Side-chain replacements in a minibinder against UPF0178 protein BH1374

The starting design is a 68-residue minibinder that lays two helices across a mostly helical face of its target, the UPF0178 protein BH1374 from Bacillaceae.

Target sequence: MKNEDSTQIFEVFVDADSCPVKDEIELVAESYKVKVTFVSSYAHNMTVGPTSKVVMVDAEREAVDLYIANHIKKKDVCVTHDYGLASLLLTKGATVISPRGQMFDHTIIDSLLAQRHQSQKDRRAGKKTKGPRAYLKGDRERFIQQFEKILSNRAGI

Starting design: SNLTRDQLEGMIEAIRGYLRAMSRLYERFRREHEEGGKNMRKKMRMARRLMAIIRDRIRVYKRRLAAV

Co-folded model of the target and the binder:
């Protein structure tokens, strides 16, 4: 009986533009035998393992969002720092994690959008606003831990 | 919800900006389709689906704004 496709199959989509943890994603996903699709709007030198692939899309930023949002299914996982994309994927039931290891939900999305609005308002008023924090070793470690937890739970381990 | 009216209005504006960017991408696919581009119908359908989702997000925030 070979046509009983697994209903537990899931895969990972990666917003590869400006993703600092591509190697870590591939290492963890390979250890759990999870397929990974890296979606990129520009060509760059990226070598991927046998269970991964790279998909090149149109050079517009929104083309990455379009590809992922239209291919991702419930129970799939997306890695992205873009909370606009994250908001869309949450409505499809997907799991979304940032490259810093932050799990997205609608409360986090609201908070991030409100913070961006306040910063824009402060800049118009001439106030100093904080820029993005540097990507640190602790962020990479936190991502690995959270990503492994997600994949192991989905794999039933 | 604990967002202020000003915050909700700003969020709606940001999401409308995203909708406009996706609409421009859809229109590019449409023009390329008219010029004989391959696989543009699929890209147009994909963009329309995403635009519908983005519009639903705007409606959600508008309802929250009305409740403030």

The binder's first helix runs from target H117 and K121 to an acidic patch formed by target D58, E60 and E62. The second returns over target L66 and L88 to target D110. All structures and binding effects here are computed, not measured.

Each mutant is made from the current lead, initially the starting design, and compared with it. Residues belong to the binder unless marked as the target's.

1. A21, in the first helix, rests against target E62. Is A21Y expected to enhance or reduce affinity? Prediction: It is expected to reduce it. The mutant cannot be placed reliably on the target, so its contacts are unknown. A rigid aromatic ring may be hard to accommodate here.

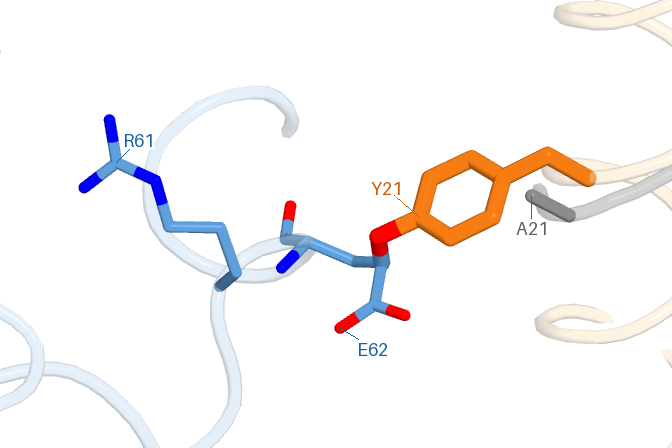
A21Y beside target R61 and E62, with the old side chain gray, the new one orange and target residues blue. Here and below, any dashes link polar atoms that lie close in one sampled model; the description keeps to bonds found in a majority of the models.

2. R28, further along the first helix, forms salt bridges with target D58 and E60. Does R28Y weaken binding? Prediction: Yes, it does. No dependable bound structure emerges, but tyrosine lacks the positive charge that probably suits this acidic loop.

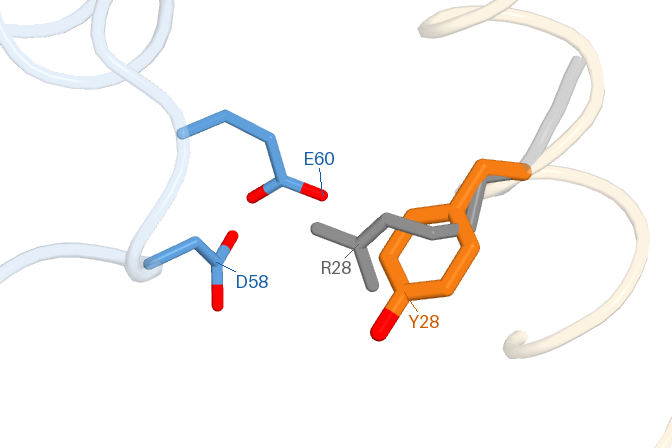
R28Y laid onto the current lead's pose, with target D58 and E60.

3. R64, near the end of the second helix, pairs its charge with target D110. Does R64D leave binding intact? Prediction: No, it impairs binding. The mutant's placement is uncertain, though reversing the charge would plausibly turn an attraction into a repulsion.

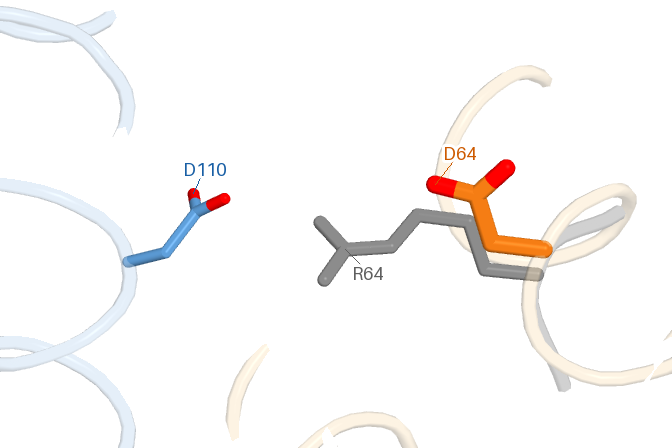
R64D beside target D110.

4. Y18, midway along the first helix, hydrogen-bonds to target D65 and lies against target D65 and L88. Would Y18A be worth keeping? Prediction: No, binding declines with it. The complex is left poorly defined. Alanine has neither the hydroxyl nor the ring, so polar and nonpolar contacts are presumably lost together.

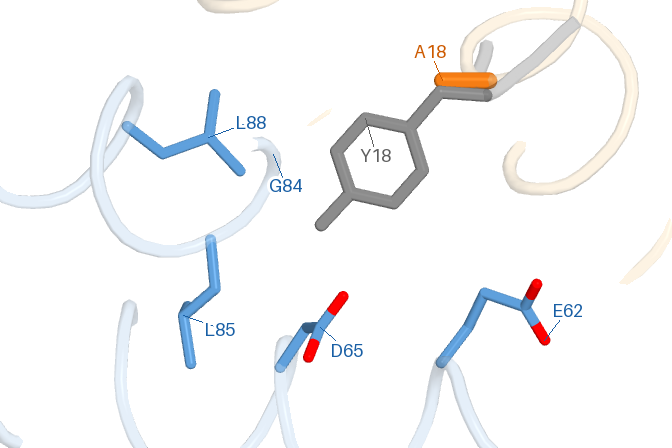
Y18A laid onto the current lead's pose, with target D65, G84, L85 and L88.

5. L50, in the second helix, sits among target L66, A69 and L88. Does L50R damage the interface? Prediction: Yes, binding likely suffers. There is no trustworthy structure to inspect, but burying a long, charged side chain in this hydrophobic patch is probably costly.

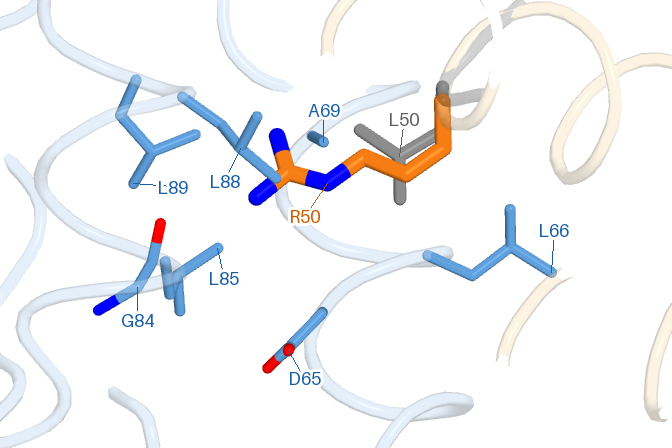
L50R laid onto the current lead's pose, with target L66, A69 and L88.

6. L25, in the first helix, leans on target E60 and E62. Does binding survive L25Y intact? Prediction: Yes, it is about the same, and the current lead stays. Y25 hydrogen-bonds to target E60 and meets target A63 and L66, while Y18 gains contacts with target D82, G84 and L85. However, M22, F29 and K43 lose their contacts with target E62, L66 and D58, respectively. The gains and losses seem to cancel.

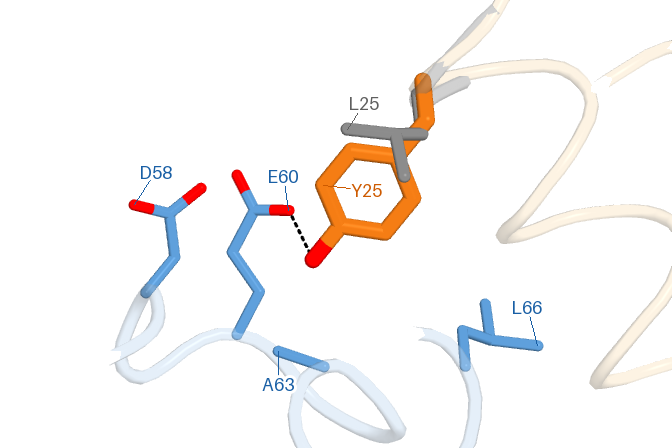
L25Y with target D58, E60, A63 and L66, the old binder laid onto the new pose.

7. D6, early in the first helix, hydrogen-bonds to target H117 and forms a salt bridge with target K121. Should D6Y enhance affinity or reduce it? Prediction: It is expected to reduce it. How the mutant sits is unclear, but a bulky neutral ring is probably a poor substitute for a small carboxylate beside these partners.

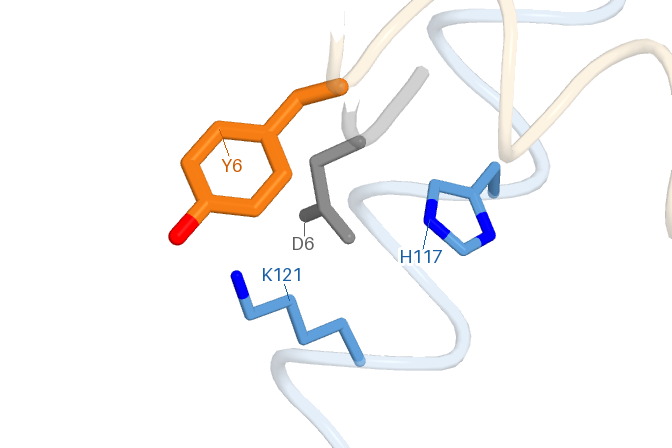
D6Y beside target H117 and K121.

8. K43, in the second helix, makes a salt bridge with target D58. Does K43I weaken binding? Prediction: Yes, it does. The mutant finds no convincing position on the target. Isoleucine cannot pair with a carboxylate, which suggests that positive charge is useful here, as at position 28.

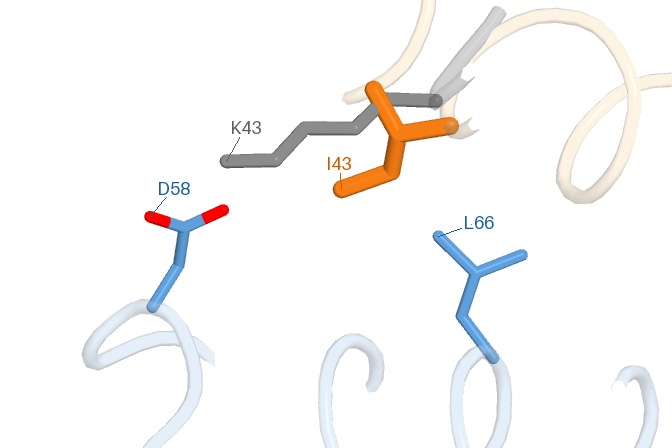
K43I laid onto the current lead's pose, with target D58 and L66.

9. A14, in the first helix, only grazes target R116. Does A14Y leave binding intact? Prediction: Yes, and it improves it greatly, making this mutant the current lead. Y14 fits against target G84, L113 and R116 and hydrogen-bonds to the backbone of target G84, a residue Y18 now touches too. The ring appears to fill space that alanine leaves empty, outweighing the loss of hydrogen bonds from M46 and R49 to target N70.

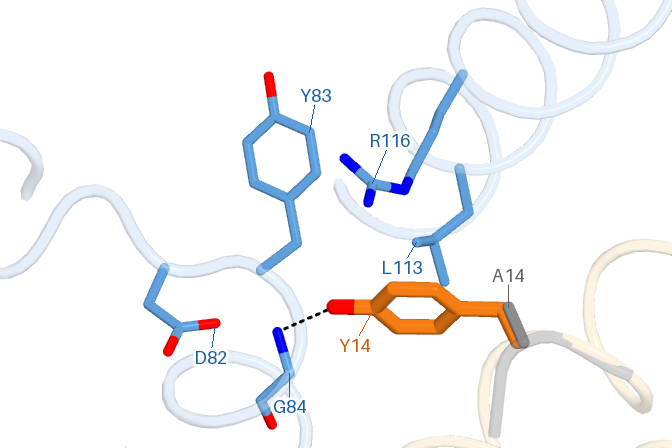
A14Y among target Y83, G84, L113 and R116.

10. Y14 now spans target G84, L113 and R116. If Y14D were adopted, would it be worth keeping? Prediction: No, binding declines sharply. D14 forms a salt bridge with target R116 but gives up the ring's packing and its hydrogen bond to the target backbone. A charge pair apparently cannot make up for leaving this space unfilled.

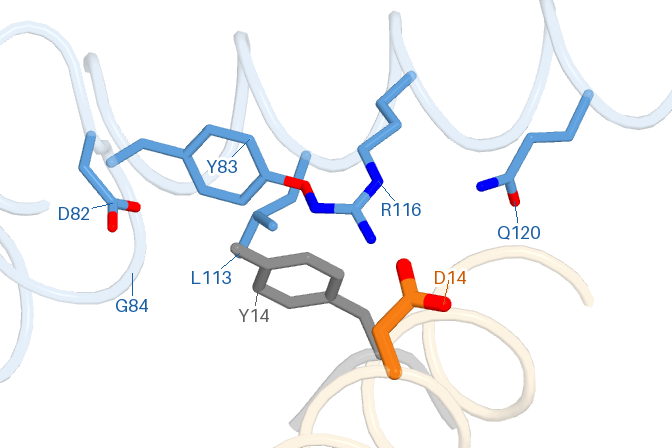
Y14D among target G84, L113, R116 and Q120.

11. Y14 reaches the backbone of target G84 while lying against target L113 and R116. Does Y14H, which keeps an aromatic ring, damage the interface? Prediction: Yes, binding likely suffers badly. H14 touches and hydrogen-bonds to target R116 alone. Elsewhere, R49 regains its bond to target N70 and D6 loses one to target H117. The smaller, more polar ring probably falls short of the surface that tyrosine covers.

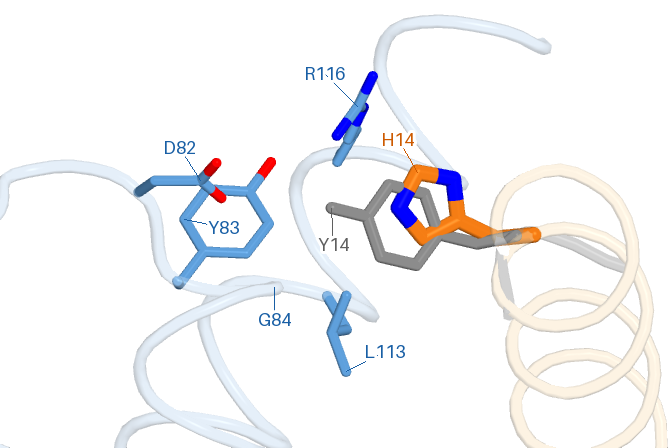
Y14H among target Y83, G84, L113 and R116.

12. S1, in the binder's opening loop, hydrogen-bonds to target D110. Does binding survive S1R intact? Prediction: Yes, intact but no better, so the replacement is not kept. R1 makes no lasting contact with the target despite the nearby acid. The chain end is probably mobile enough that the serine's bond counts for little.

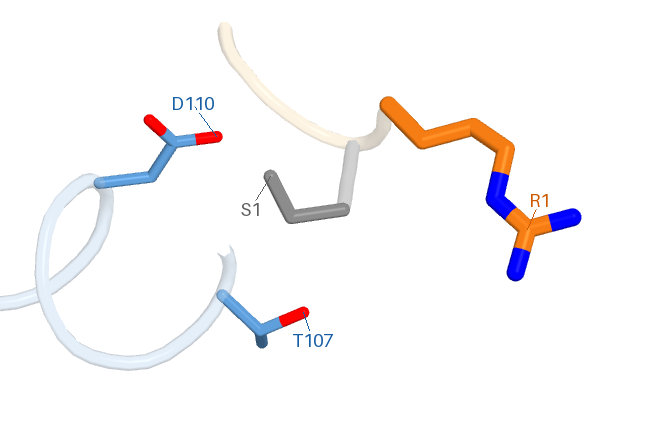
S1R near target T107 and D110.

13. L50 occupies the hydrophobic patch of target L66, A69 and L88. Is L50Y expected to be affinity-enhancing or affinity-reducing? Prediction: It is expected to be reducing. Y50 keeps those neighbors and adds target D65, but R49 ends up near the like charge of target K92, and R28 no longer rests against target E60. The larger ring may push the second helix out of its best position.

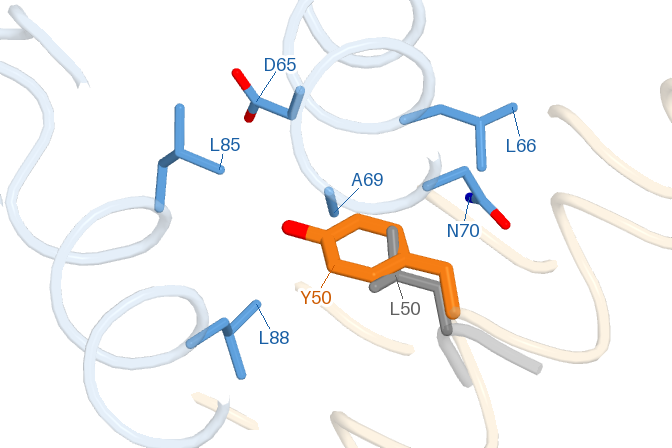
L50Y among target D65, L66, A69 and L88.

14. D6 holds target H117 by hydrogen bonding and target K121 by charge and packing. Does D6Q weaken binding? Prediction: Yes, severely. Q6 loses those contacts and merely brushes target Q118, although E13 now meets target H117. Since polar glutamine and aromatic tyrosine both fare poorly, the negative charge and short reach of aspartate are probably what matter.

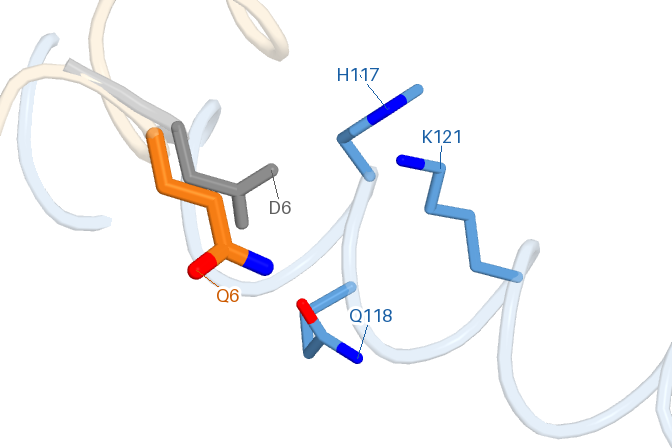
D6Q beside target H117, Q118 and K121.

15. I53, in the second helix, lies against target L88. Does I53L leave binding intact? Prediction: Yes, and it improves it by a wide margin, so this mutant becomes the current lead. L53 makes only glancing contact with target L88 and K92, so the contacts do not explain the gain. Leucine favors helices more than beta-branched isoleucine does, which might help.

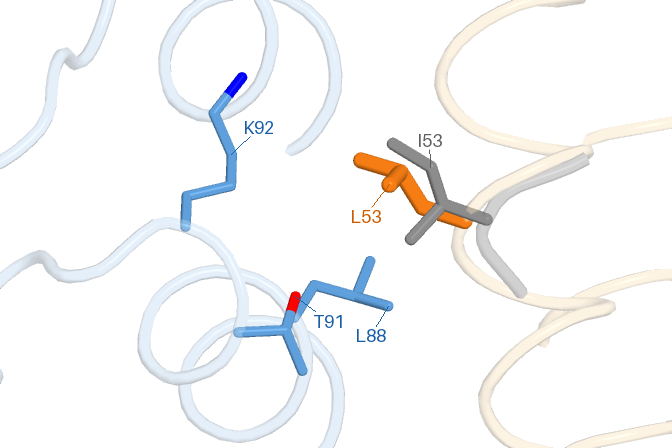
I53L beside target L88, T91 and K92.

16. With L53 in place, Y14 still bonds to the backbone of target G84 and covers target L113 and R116. Would Y14D be worth keeping in this setting? Prediction: No, binding again declines steeply. D14 only skims target L113, R116, H117 and Q120, this time without a salt bridge. D6 also loses a hydrogen bond to target H117, as does R57 to target H106, suggesting that tyrosine helps seat the surrounding interface.

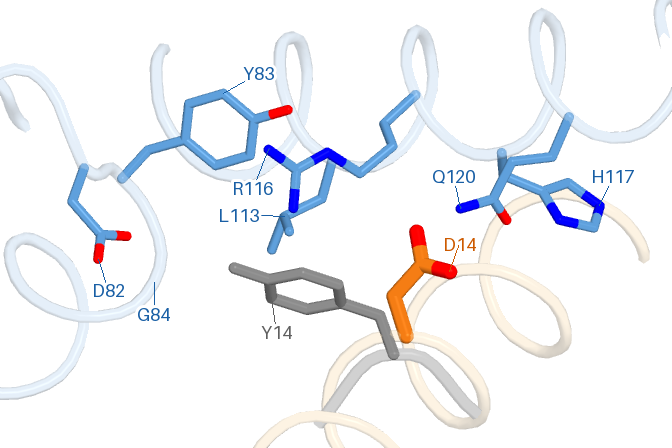
Y14D among target G84, L113, R116, H117 and Q120.

17. In the current lead, L50 touches target D65, L66, A69 and L88. Does L50V damage the interface? Prediction: No, it likely benefits binding, and this mutant becomes the current lead. V50 keeps only target L66 as a partner, so added contact is not the reason. Taken with arginine and tyrosine, the result suggests a tight spot where a smaller hydrophobic side chain lets the helix settle more comfortably.

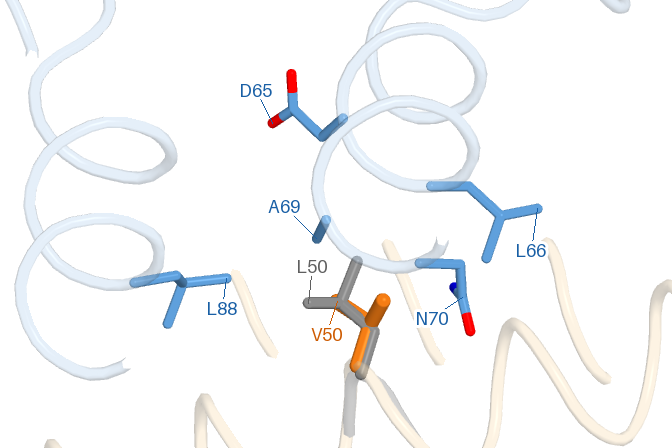
L50V among target D65, L66, A69 and L88.

18. A21 still rests against target E62. Does binding survive A21R intact? Prediction: Yes, it is essentially unchanged, and the current lead keeps alanine. R21 retains the contact and adds a salt bridge with target E62, while S1 hydrogen-bonds to target D110. Flexible arginine may fit where tyrosine does not, but an exposed ion pair perhaps only repays the cost of ordering it and displacing water.

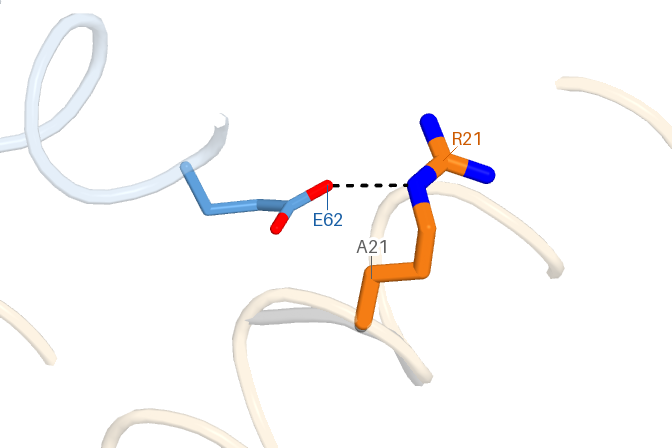
A21R beside target E62.

19. M22, in the first helix, also lies against target E62. Is M22Y expected to enhance or reduce affinity? Prediction: It is expected to reduce it greatly. Y22 touches target E62 and L66 and hydrogen-bonds to their backbones. However, Y14 loses its bond to target G84, Y18 its packing against target D65, and L25 its contact with target A63. The ring seems to make its own contacts by shifting the helix away from more valuable ones.

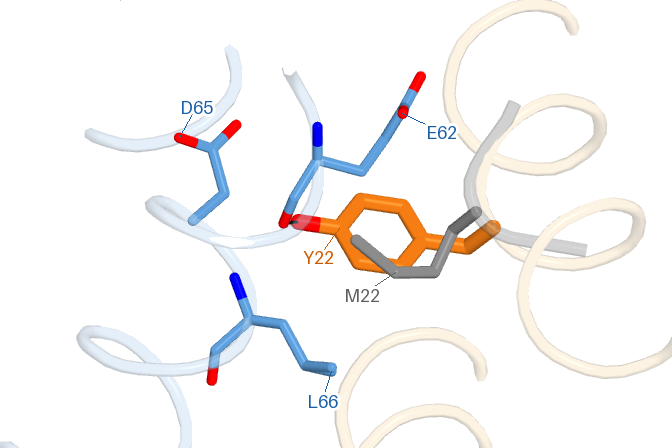
M22Y beside target E62, D65 and L66.

The best design overall is A14Y/L50V/I53L, which has a confidently modelled interface and is predicted to bind far better than the starting design.

Final design: SNLTRDQLEGMIEYIRGYLRAMSRLYERFRREHEEGGKNMRKKMRMARRVMALIRDRIRVYKRRLAAV

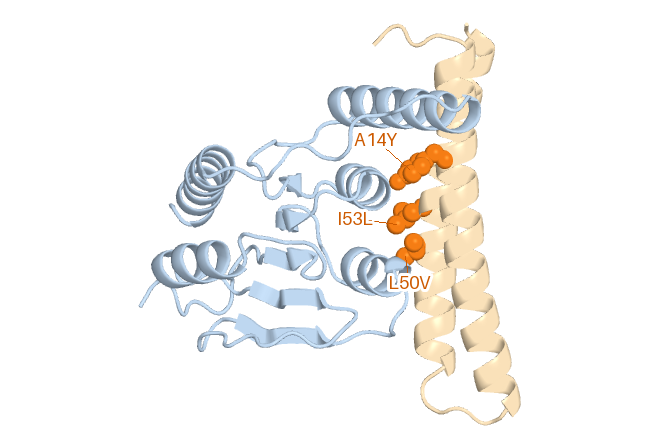
The whole final complex, with the target pale blue, the binder pale orange and the side chains of A14Y/L50V/I53L as orange spheres.

The predictions favor a binder whose first helix presents tyrosines at positions 14 and 18. Y14 reaches the backbone of target G84 while covering target L113 and R116, and Y18 spans target D65 and L88. On the second helix they favor a compact hydrophobic residue, valine, at position 50, and leucine over isoleucine at 53. Toward the ends of the interface they favor complementary charges: D6 beside target H117 and K121, R28 and K43 facing the target's acidic loop, and R64 opposite target D110.

They argue against removing or reversing those charges, shrinking either tyrosine, putting arginine at position 50, or adding tyrosine at 21, 22 or 50. Arginine at 1 or 21 and tyrosine at 25 appear tolerated without predicted benefit. A new hydrogen bond or salt bridge is therefore not enough on its own, and should be weighed against the contacts it displaces.